The target is a RidA family protein from unclassified Chloroflexota.

Target sequence: MITRQESRHVITGHESKLDGKPAYSSAVVAGGTIYLAGATSGRDAAGNVVGRGDIEAQTIAVFESLKSTLAATHATFADLTKITVLATKLEYRAKIGEVRSRYIPQPPPASTFMVVSSLADPEFLVEIEGIAVVSAKA

Starting nanobody binder, numbered sequentially along the chain: EVQLVESGGGLVQAGGSLRLFCAASGFTVKDYPMAWLRQAPGKRREWVALIFTMGHTFYADSVKDRFTISRDNAKNTVSLQMNSLKPEDTAIYFCARGFLEGDVLWGQGTQVTVSS

Modelled complex:
């Protein structure tokens, strides 16, 4: 007999919406693995892009959002195994890496960096997605 | 229960300074992004200043270099130092937990009035 492992969907309230409903889950937890949706800097209460025109500010906001999502799944940045970094310009790589080092402890996760022509809103400069595995500790 | 209580507002002459305080209870300010927002009469609430959990700060262009957000973890408070005040800064100022639309919890506000 084949049994299916149920996944857990995490909705943080930061997701974009279609017809008043979340367009995606910020995280899906399945079998001890956490799949993190790509996070951007998002929009503040006034609707403005957080950290507009500022790669450092946007990268910080991305990691602060990922931190909140990981906490909702009972995980931390230490549980990350993979991240994928999407930036709109190659020149952003150095600053993104510097900010990343403030949030992600050693040893670091596997990482991909790539430049894309645009994110979902052209004012977003960086988007980061990830995969975490929950550590079973005593 | 989560509560945010703002204080320190008042009437001040243009060019003057005020310091606002936000006392938080029911959570630790260090663990959350904290913000100040403001709402002028007949206008939408707008973001003013933000401090992230790692201590990074960001400001709206209209207040940059004049306002400073800071956090006192021992007192569990957030403050906003407002210098070189202008009549355009007249508003109710709100302390808030969070920074993204739909995720913000805020207090009742404190009135700041800047006379010319």
């Amino acid at each position: 007999m084949i049994t299916r492992q149920e996944s857990r969907h995490v909705i943080t309230g930061h997701e974009s919406k279609l017809d008043g409903k979340p367009a995606y889950s910020s995280a899906v937890v399945a079998g001890g693995t956490i799949y993190l949706a790509g996070a951007t800097s998002g929009r503040d209460a006034a609707g403005n892009v957080v950290g507009r025109g500022d790669i450092e500010a946007q990268t910080i906001a991305v990691f602060e959002s990922l931190k909140s999502t990981l906490a909702a799944t009972h995980a931390t940045f230490a549980d990350l195994t993979k991240i994928t970094v999407l930036a709109t310009k190659l020149e952003y790589r150095a600053k993104i890496g510097e900010v990343r080092s403030r949030y992600i402890p050693q040893p670091p996760p596997a990482s991909t960096f790539m430049v894309v022509s645009s994110l979902a809103d052209p004012e977003f400069l960086v988007e980061i997605e990830g995969i975490a595995v929950v550590s079973a500790k005593a | 229960e989560v509560q945010l209580v703002e204080s320190g507002g008042g009437l001040v002459q243009a060019g003057g300074s005020l310091r606002l305080f936000c006392a938080a209870s029911g959570f630790t300010v260090k663990d959350y992004p904290m913000a100040w927002l403001r709402q002028a009469p007949g206008k939408r609430r707008e973001w003013v200043a933000l401090i992230f959990t790692m201590g990074h700060t960001f400001y709206a262009d209209s207040v940059k270099d004049r306002f400073t957000i800071s956090r006192d973890n021992a007192k569990n408070t957030v403050s906003l130092q407002m210098n070189s005040l202008k009549p355009e800064d007249t508003a109710i100022y709100f302390c808030a937990r969070g920074f993204l639309e739909g995720d913000v919890l805020w207090g009742q506000g404190t009135q700041v009035t800047v006379s010319s």

All structures and outcomes here are computed predictions, not laboratory measurements.

## Trial 1: positions 54 and 99

May I ask whether p.Met54Tyr with p.Phe99Tyr is bad news for binding? Yes, very: predicted binding falls far below that of the template, the best design so far. In the binder, Met54 (CDR2) rests against target Tyr103, and Phe99 (CDR3) against target Val50 and Ala61. The tyrosines may be too bulky or polar, but no reliable pose emerges to show why.

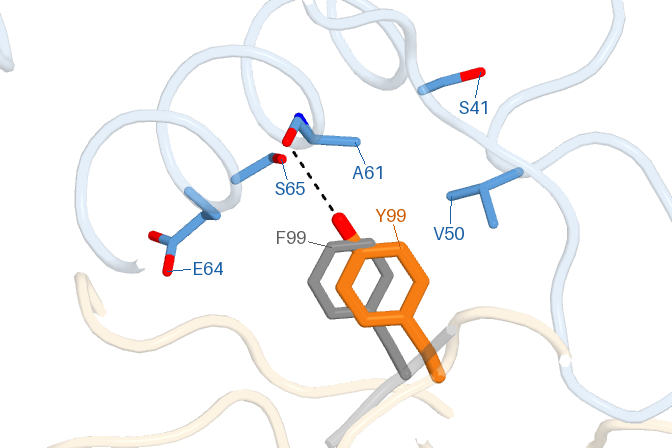
Binder edit p.Phe99Tyr near target Val50 and Ala61, with the old side chain gray, the new orange and target residues blue. These views use one predicted model apiece and draw its polar contacts as dashes; the text follows the consensus of the predictions, so the two can differ.

## Trial 2: positions 53 and 99

What do p.Thr53Asp and p.Phe99Met do to binding? They weaken it greatly in the prediction, leaving the pose uncertain. Binder Thr53 hydrogen-bonds to target Glu64 and Lys67. Aspartate might repel Glu64, though losing the ring at 99 could also matter.

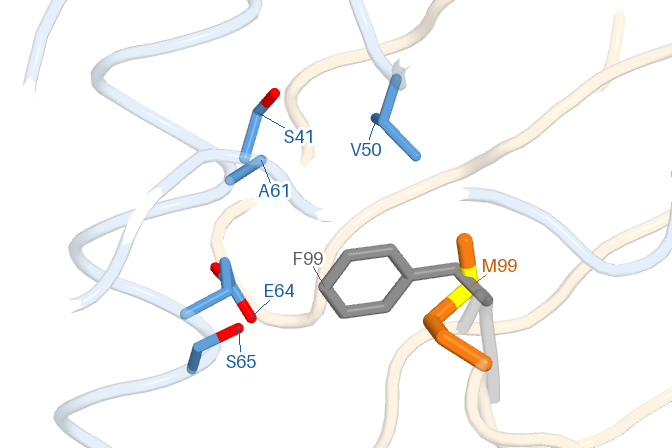
p.Phe99Met laid onto the template's pose, near target Val50 and Ala61.

## Trial 3: position 53

What would you expect p.Thr53His to do to binding strength? Probably weaken it severely. This edit alone leaves no dependable pose, suggesting that a bulky ring cannot reproduce threonine's close hydrogen bonding to the target helix.

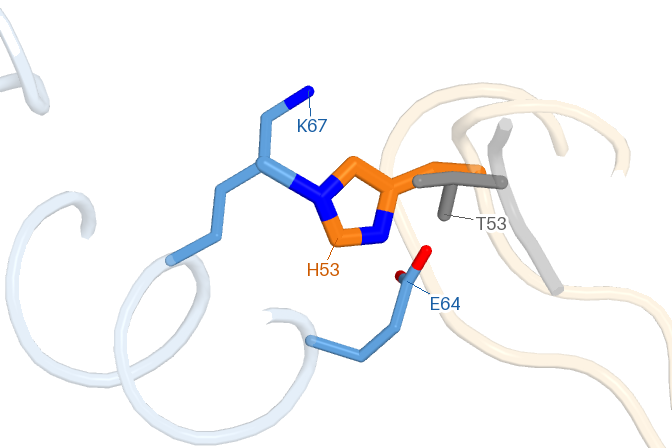
p.Thr53His beside target Glu64 and Lys67.

## Trial 4: positions 52 and 100

If the binder carried p.Phe52Pro and p.Leu100Val, would binding get stronger? No, it is predicted to weaken sharply. Binder Phe52 covers target Ile60, Ala61 and Glu64, while Leu100 meets target His14 and Gly42. Both replacements are smaller, and proline may distort CDR2, but the modelled complex is too uncertain to tell.

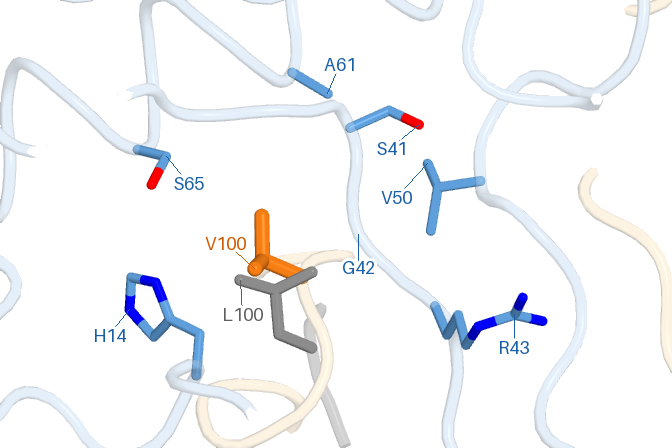
p.Leu100Val near target His14 and Gly42.

## Trial 5: positions 52 and 103

Is binding diminished in the variant with p.Phe52Asn and p.Asp103Thr? Yes, predicted binding drops steeply, with no trustworthy pose. Asparagine offers little nonpolar surface to target Ile60 and Ala61, and threonine may lose binder Asp103's hydrogen bond to target His14. Either could be responsible.

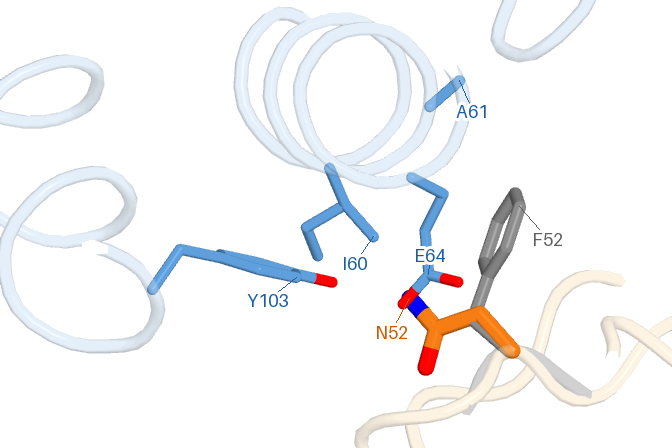
p.Phe52Asn laid onto the template's pose, near target Ile60, Ala61 and Glu64.

## Trial 6: positions 52 and 99

Excuse the basic question, but what do p.Phe52Glu and p.Phe99Leu do to affinity? They greatly reduce predicted affinity, and the binder's placement becomes unclear. Both rings flanking target Ala61 disappear, and glutamate would bring a negative charge, plausibly an unwelcome one, near target Glu64.

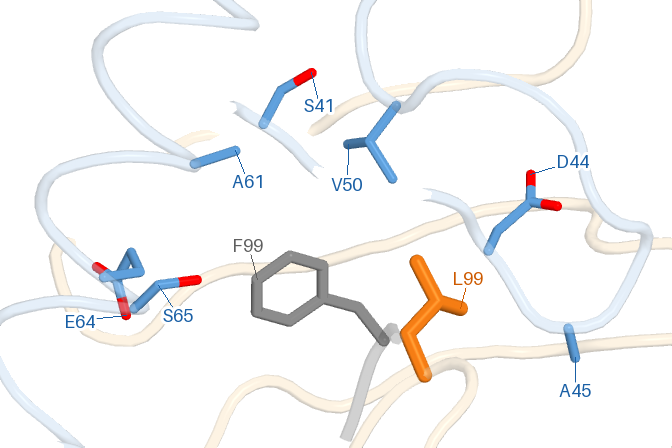
p.Phe99Leu laid onto the template's pose, near target Val50 and Ala61.

## Trial 7: position 100

May I ask whether p.Leu100His is bad news for binding? No, the prediction is neither good nor bad, and the template stays. Histidine keeps leucine's packing on target His14 and Gly42, adding hydrogen bonds to His14 and the Ser41 backbone. The site evidently accepts polarity, though the contacts do not explain the lack of gain.

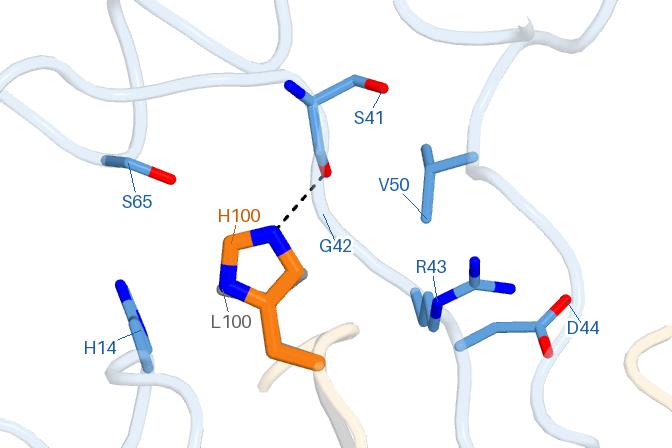
p.Leu100His beside target His14, Ser41 and Gly42.

## Trial 8: positions 53 and 54

What do p.Thr53Asn and p.Met54Glu do to binding? They weaken modelled binding drastically, and no convincing pose remains. Asparagine is polar but shaped differently from threonine, so it may miss target Glu64 and Lys67. Glutamate, meanwhile, puts charge where methionine lies against target Tyr103.

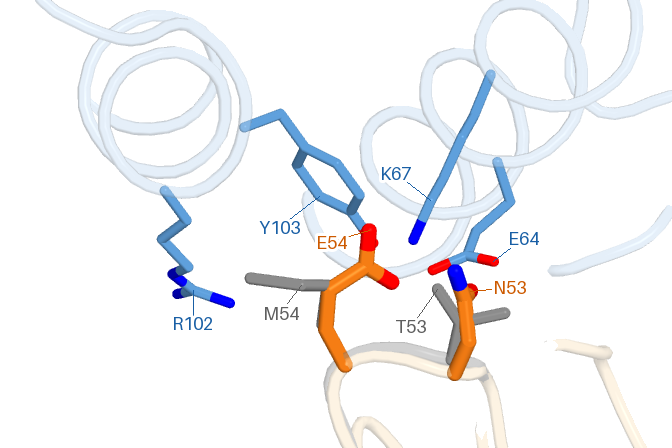
p.Met54Glu and p.Thr53Asn laid onto the template's pose, near target Glu64, Lys67 and Tyr103.

## Trial 9: positions 53 and 54

What would you expect from p.Thr53Ile with p.Met54Asp? Probably far weaker binding. Isoleucine has no hydroxyl to offer target Glu64 and Lys67, and short, charged aspartate seems a poor partner for target Tyr103. Without a credible pose, these remain inferences.

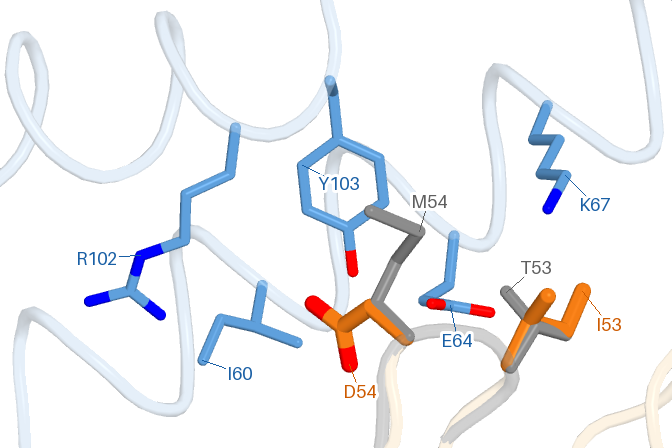
p.Met54Asp and p.Thr53Ile laid onto the template's pose, near target Glu64, Lys67 and Tyr103.

## Trial 10: positions 99 and 103

If the binder carried p.Phe99Gln and p.Asp103Glu, would it bind more strongly? No, predicted binding is much weaker and the pose unresolved. Glutamine sets a polar group against target Val50 and Ala61, while the longer glutamate may misalign with target His14.

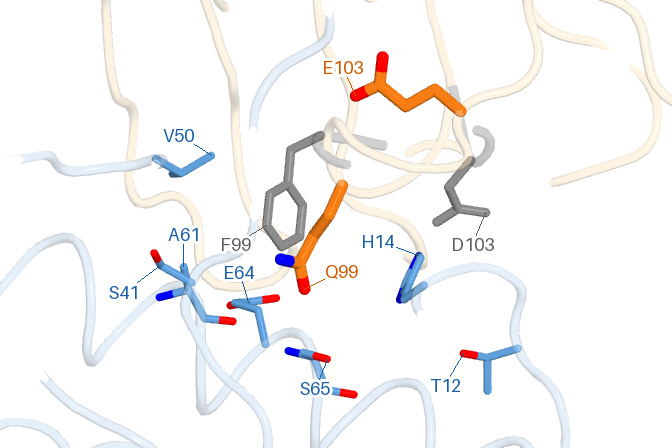
p.Phe99Gln and p.Asp103Glu near target His14, Val50 and Ala61.

## Trial 11: position 100

Is binding diminished in the p.Leu100Gln variant? No, predicted binding is enhanced, and this becomes the template. Glutamine retains leucine's contacts with target His14 and Gly42, also touches Ser41, and hydrogen-bonds to the Thr40 and Ser41 backbone. Its flexible amide seems to suit this loop, even though binder Glu101 leaves target Ala45 and binder Asp103 loses its bond to His14.

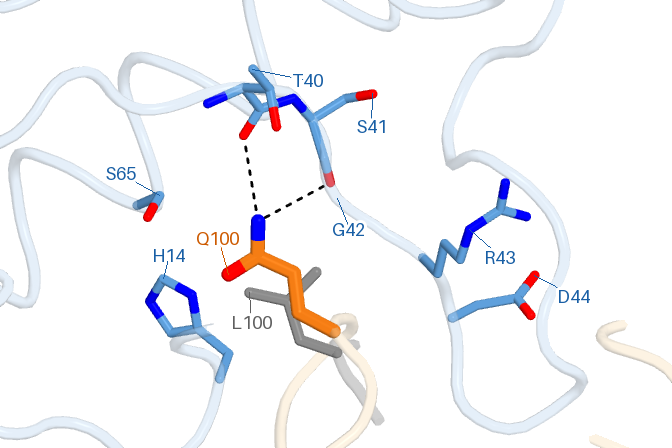
p.Leu100Gln beside target His14, Thr40, Ser41 and Gly42.

## Trial 12: position 53

A basic question, perhaps, but what does p.Thr53Val do to affinity? It reduces predicted affinity heavily. The binder's backbone still bonds to target Glu64, but the side-chain bonds to Glu64 and Lys67 vanish, along with the packing on Glu64. Since valine is nearly threonine's shape, the hydroxyl appears to be what counts.

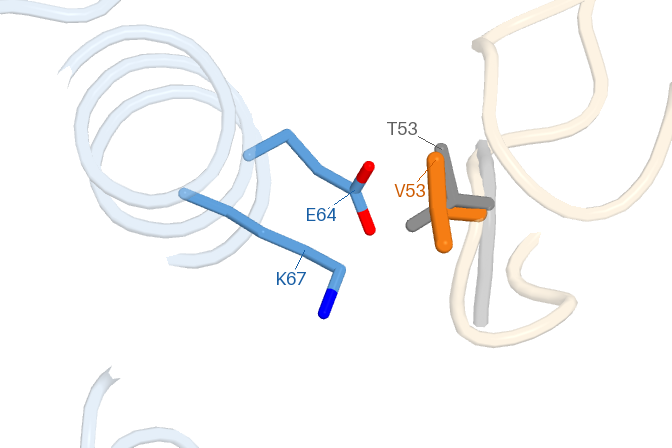
p.Thr53Val beside target Glu64 and Lys67.

## Trial 13: positions 99 and 100

Might p.Phe99Trp with p.Gln100Ser be bad news for binding? Yes, predicted binding is weaker. Tryptophan keeps target Val50 and Ala61, trading Glu64 for Ser41 and Gly42. Serine bonds to target His14 but gives up glutamine's packing and its bonds to the loop backbone, perhaps for lack of reach. Binder Glu101 also loses its backbone hydrogen bond with target Arg43.

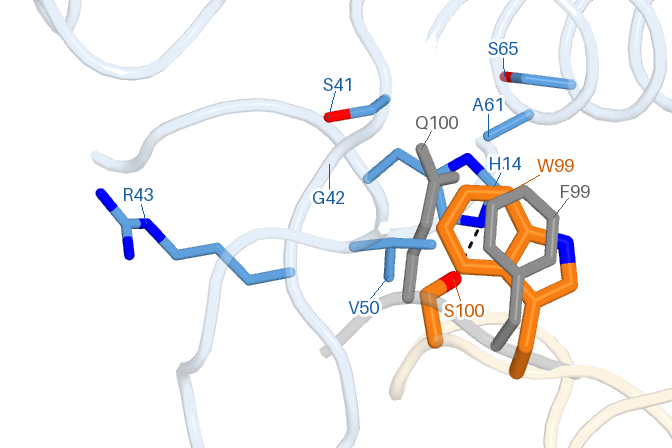
p.Phe99Trp and p.Gln100Ser near target His14, Ser41, Gly42 and Val50.

## Trial 14: position 52

What does p.Phe52Ile do to binding? It weakens predicted binding greatly, leaving no reliable pose. Hydrophobicity alone is apparently insufficient: target Ile60, Ala61 and Glu64 seem to need the broad, flat ring.

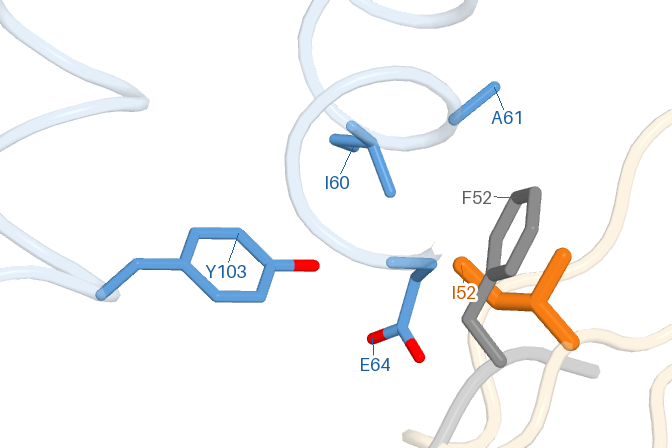
p.Phe52Ile near target Ile60, Ala61 and Glu64.

## Trial 15: positions 99 and 103

What would you expect p.Phe99Ala and p.Asp103Arg to do to binding? Probably weaken it a great deal. Alanine would leave a gap beside target Val50 and Ala61. Binder Asp103 now only grazes target Thr12, Gly13 and His14, but a large, positive arginine could still interfere. The pose is too doubtful to separate the effects.

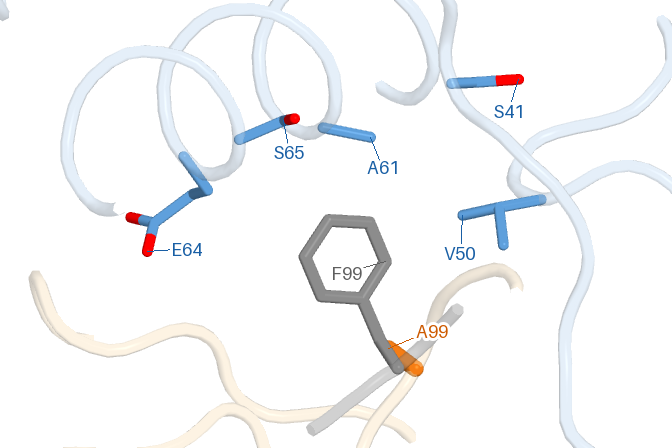
p.Phe99Ala near target Val50, Ala61 and Glu64.

## Trial 16: positions 99 and 101

If the binder carried p.Phe99Trp and p.Glu101Asp, would binding get stronger? Yes, in the prediction it would, and both edits enter the template. Tryptophan leaves target Glu64 but keeps Val50 and Ala61 and hydrogen-bonds to the Ser41 backbone, which phenylalanine's ring cannot do. Aspartate preserves the backbone bond with target Arg43 and settles against Asp44 and Ala45.

Binder Phe52 also gains target Val50, while Gln100 loses its bonds to the loop backbone. Given trial 13, tryptophan's value may depend on its neighbours, and neither edit earns the credit alone.

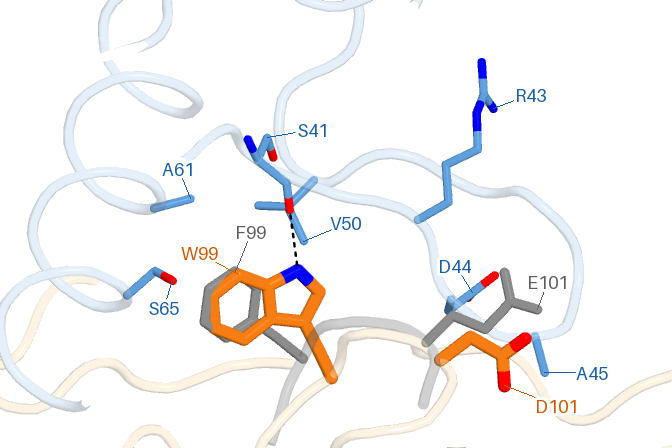
p.Phe99Trp and p.Glu101Asp near target Ser41, Arg43, Asp44, Ala45 and Val50.

## Trial 17: positions 101 and 102

Is binding diminished with p.Asp101Glu and p.Gly102Ser? Yes, predicted binding is greatly diminished. Glutamate still touches target Ala45 but loses Asp44 and the Arg43 backbone bond. Where glycine only brushes the target, serine packs against Gly13 and bonds to its backbone. Binder Phe52 loses target Val50, and binder Asp103 loses target Thr12. Earlier templates tolerate Glu101, so CDR3 may have shifted through the combination or the loss of glycine's flexibility.

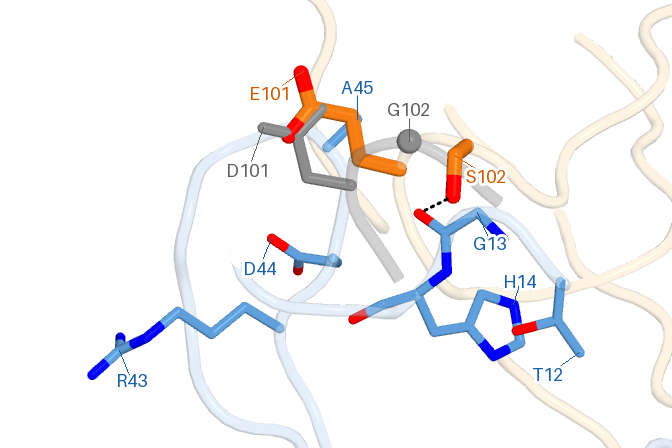
p.Asp101Glu and p.Gly102Ser near target Gly13, Arg43, Asp44 and Ala45.

## Trial 18: positions 32 and 56

Forgive the simple question, but what do p.Tyr32His and p.His56Tyr do to affinity? They raise predicted affinity, and both are kept. Binder position 32, in CDR1, has no lasting target contact before or after. At 56, in CDR2, tyrosine retains histidine's contact with target Ile60 and hydrogen bond to Arg102, and adds packing on Arg102 and Tyr103. The larger ring is the likelier cause, though it is not tested alone.

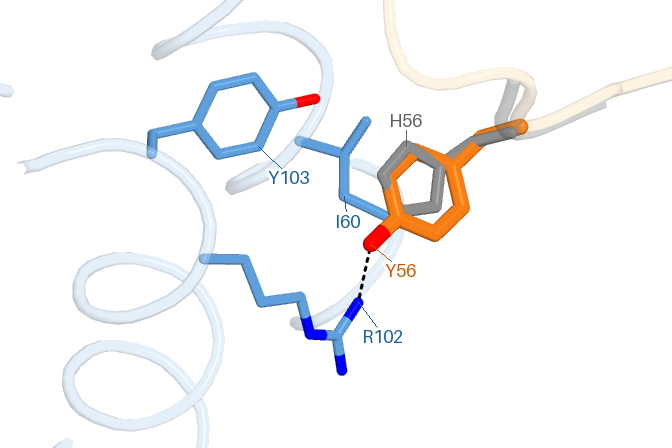
p.His56Tyr beside target Ile60, Arg102 and Tyr103.

## What the target wants

The best design carries p.Tyr32His, p.His56Tyr, p.Phe99Trp, p.Leu100Gln and p.Glu101Asp. Its predicted binding is far better than the starting design's, and its interface is modelled with confidence.

Final sequence: EVQLVESGGGLVQAGGSLRLFCAASGFTVKDHPMAWLRQAPGKRREWVALIFTMGYTFYADSVKDRFTISRDNAKNTVSLQMNSLKPEDTAIYFCARGWQDGDVLWGQGTQVTVSS

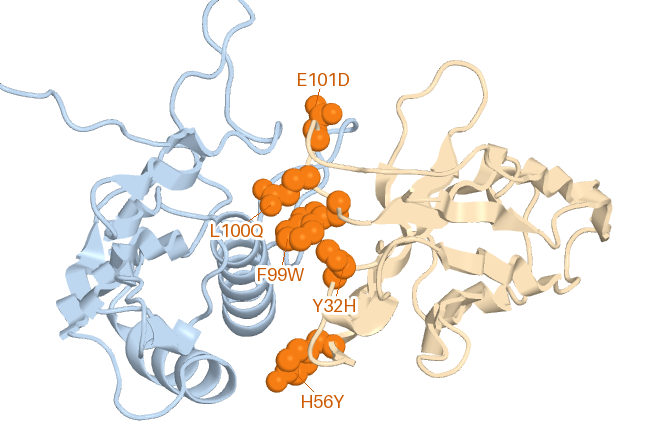
The final complex, target pale blue and binder pale orange, with side chains that differ from the start as orange spheres.

Against the target's helices, the predictions favor an aromatic CDR2 surface: binder Phe52, Tyr56 and Phe58 around target Ile60, with Met54 on target Tyr103. Binder Thr53 supplies a small hydroxyl-bearing side chain for target Glu64 and Lys67.

Against the target's loops, they favor a large ring at binder position 99 over target Val50, and a long polar side chain at 100 beside His14 and Gly42. In the final model, binder Trp99 bonds to the target's Ser41 backbone and Gln100 to its Ser65. Binder Asp101 pairs backbones with target Arg43, and Asp103 bonds to target His14. Binder framework residues 44 to 47, never edited, add contacts along the target's Asp44 to Val50 stretch.

Above all, the predictions argue against replacing binder Phe52 or Thr53. Less firmly, because the evidence comes from paired edits, they disfavor acids at 54, nonaromatic residues at 99, short side chains at 100 and giving up Gly102.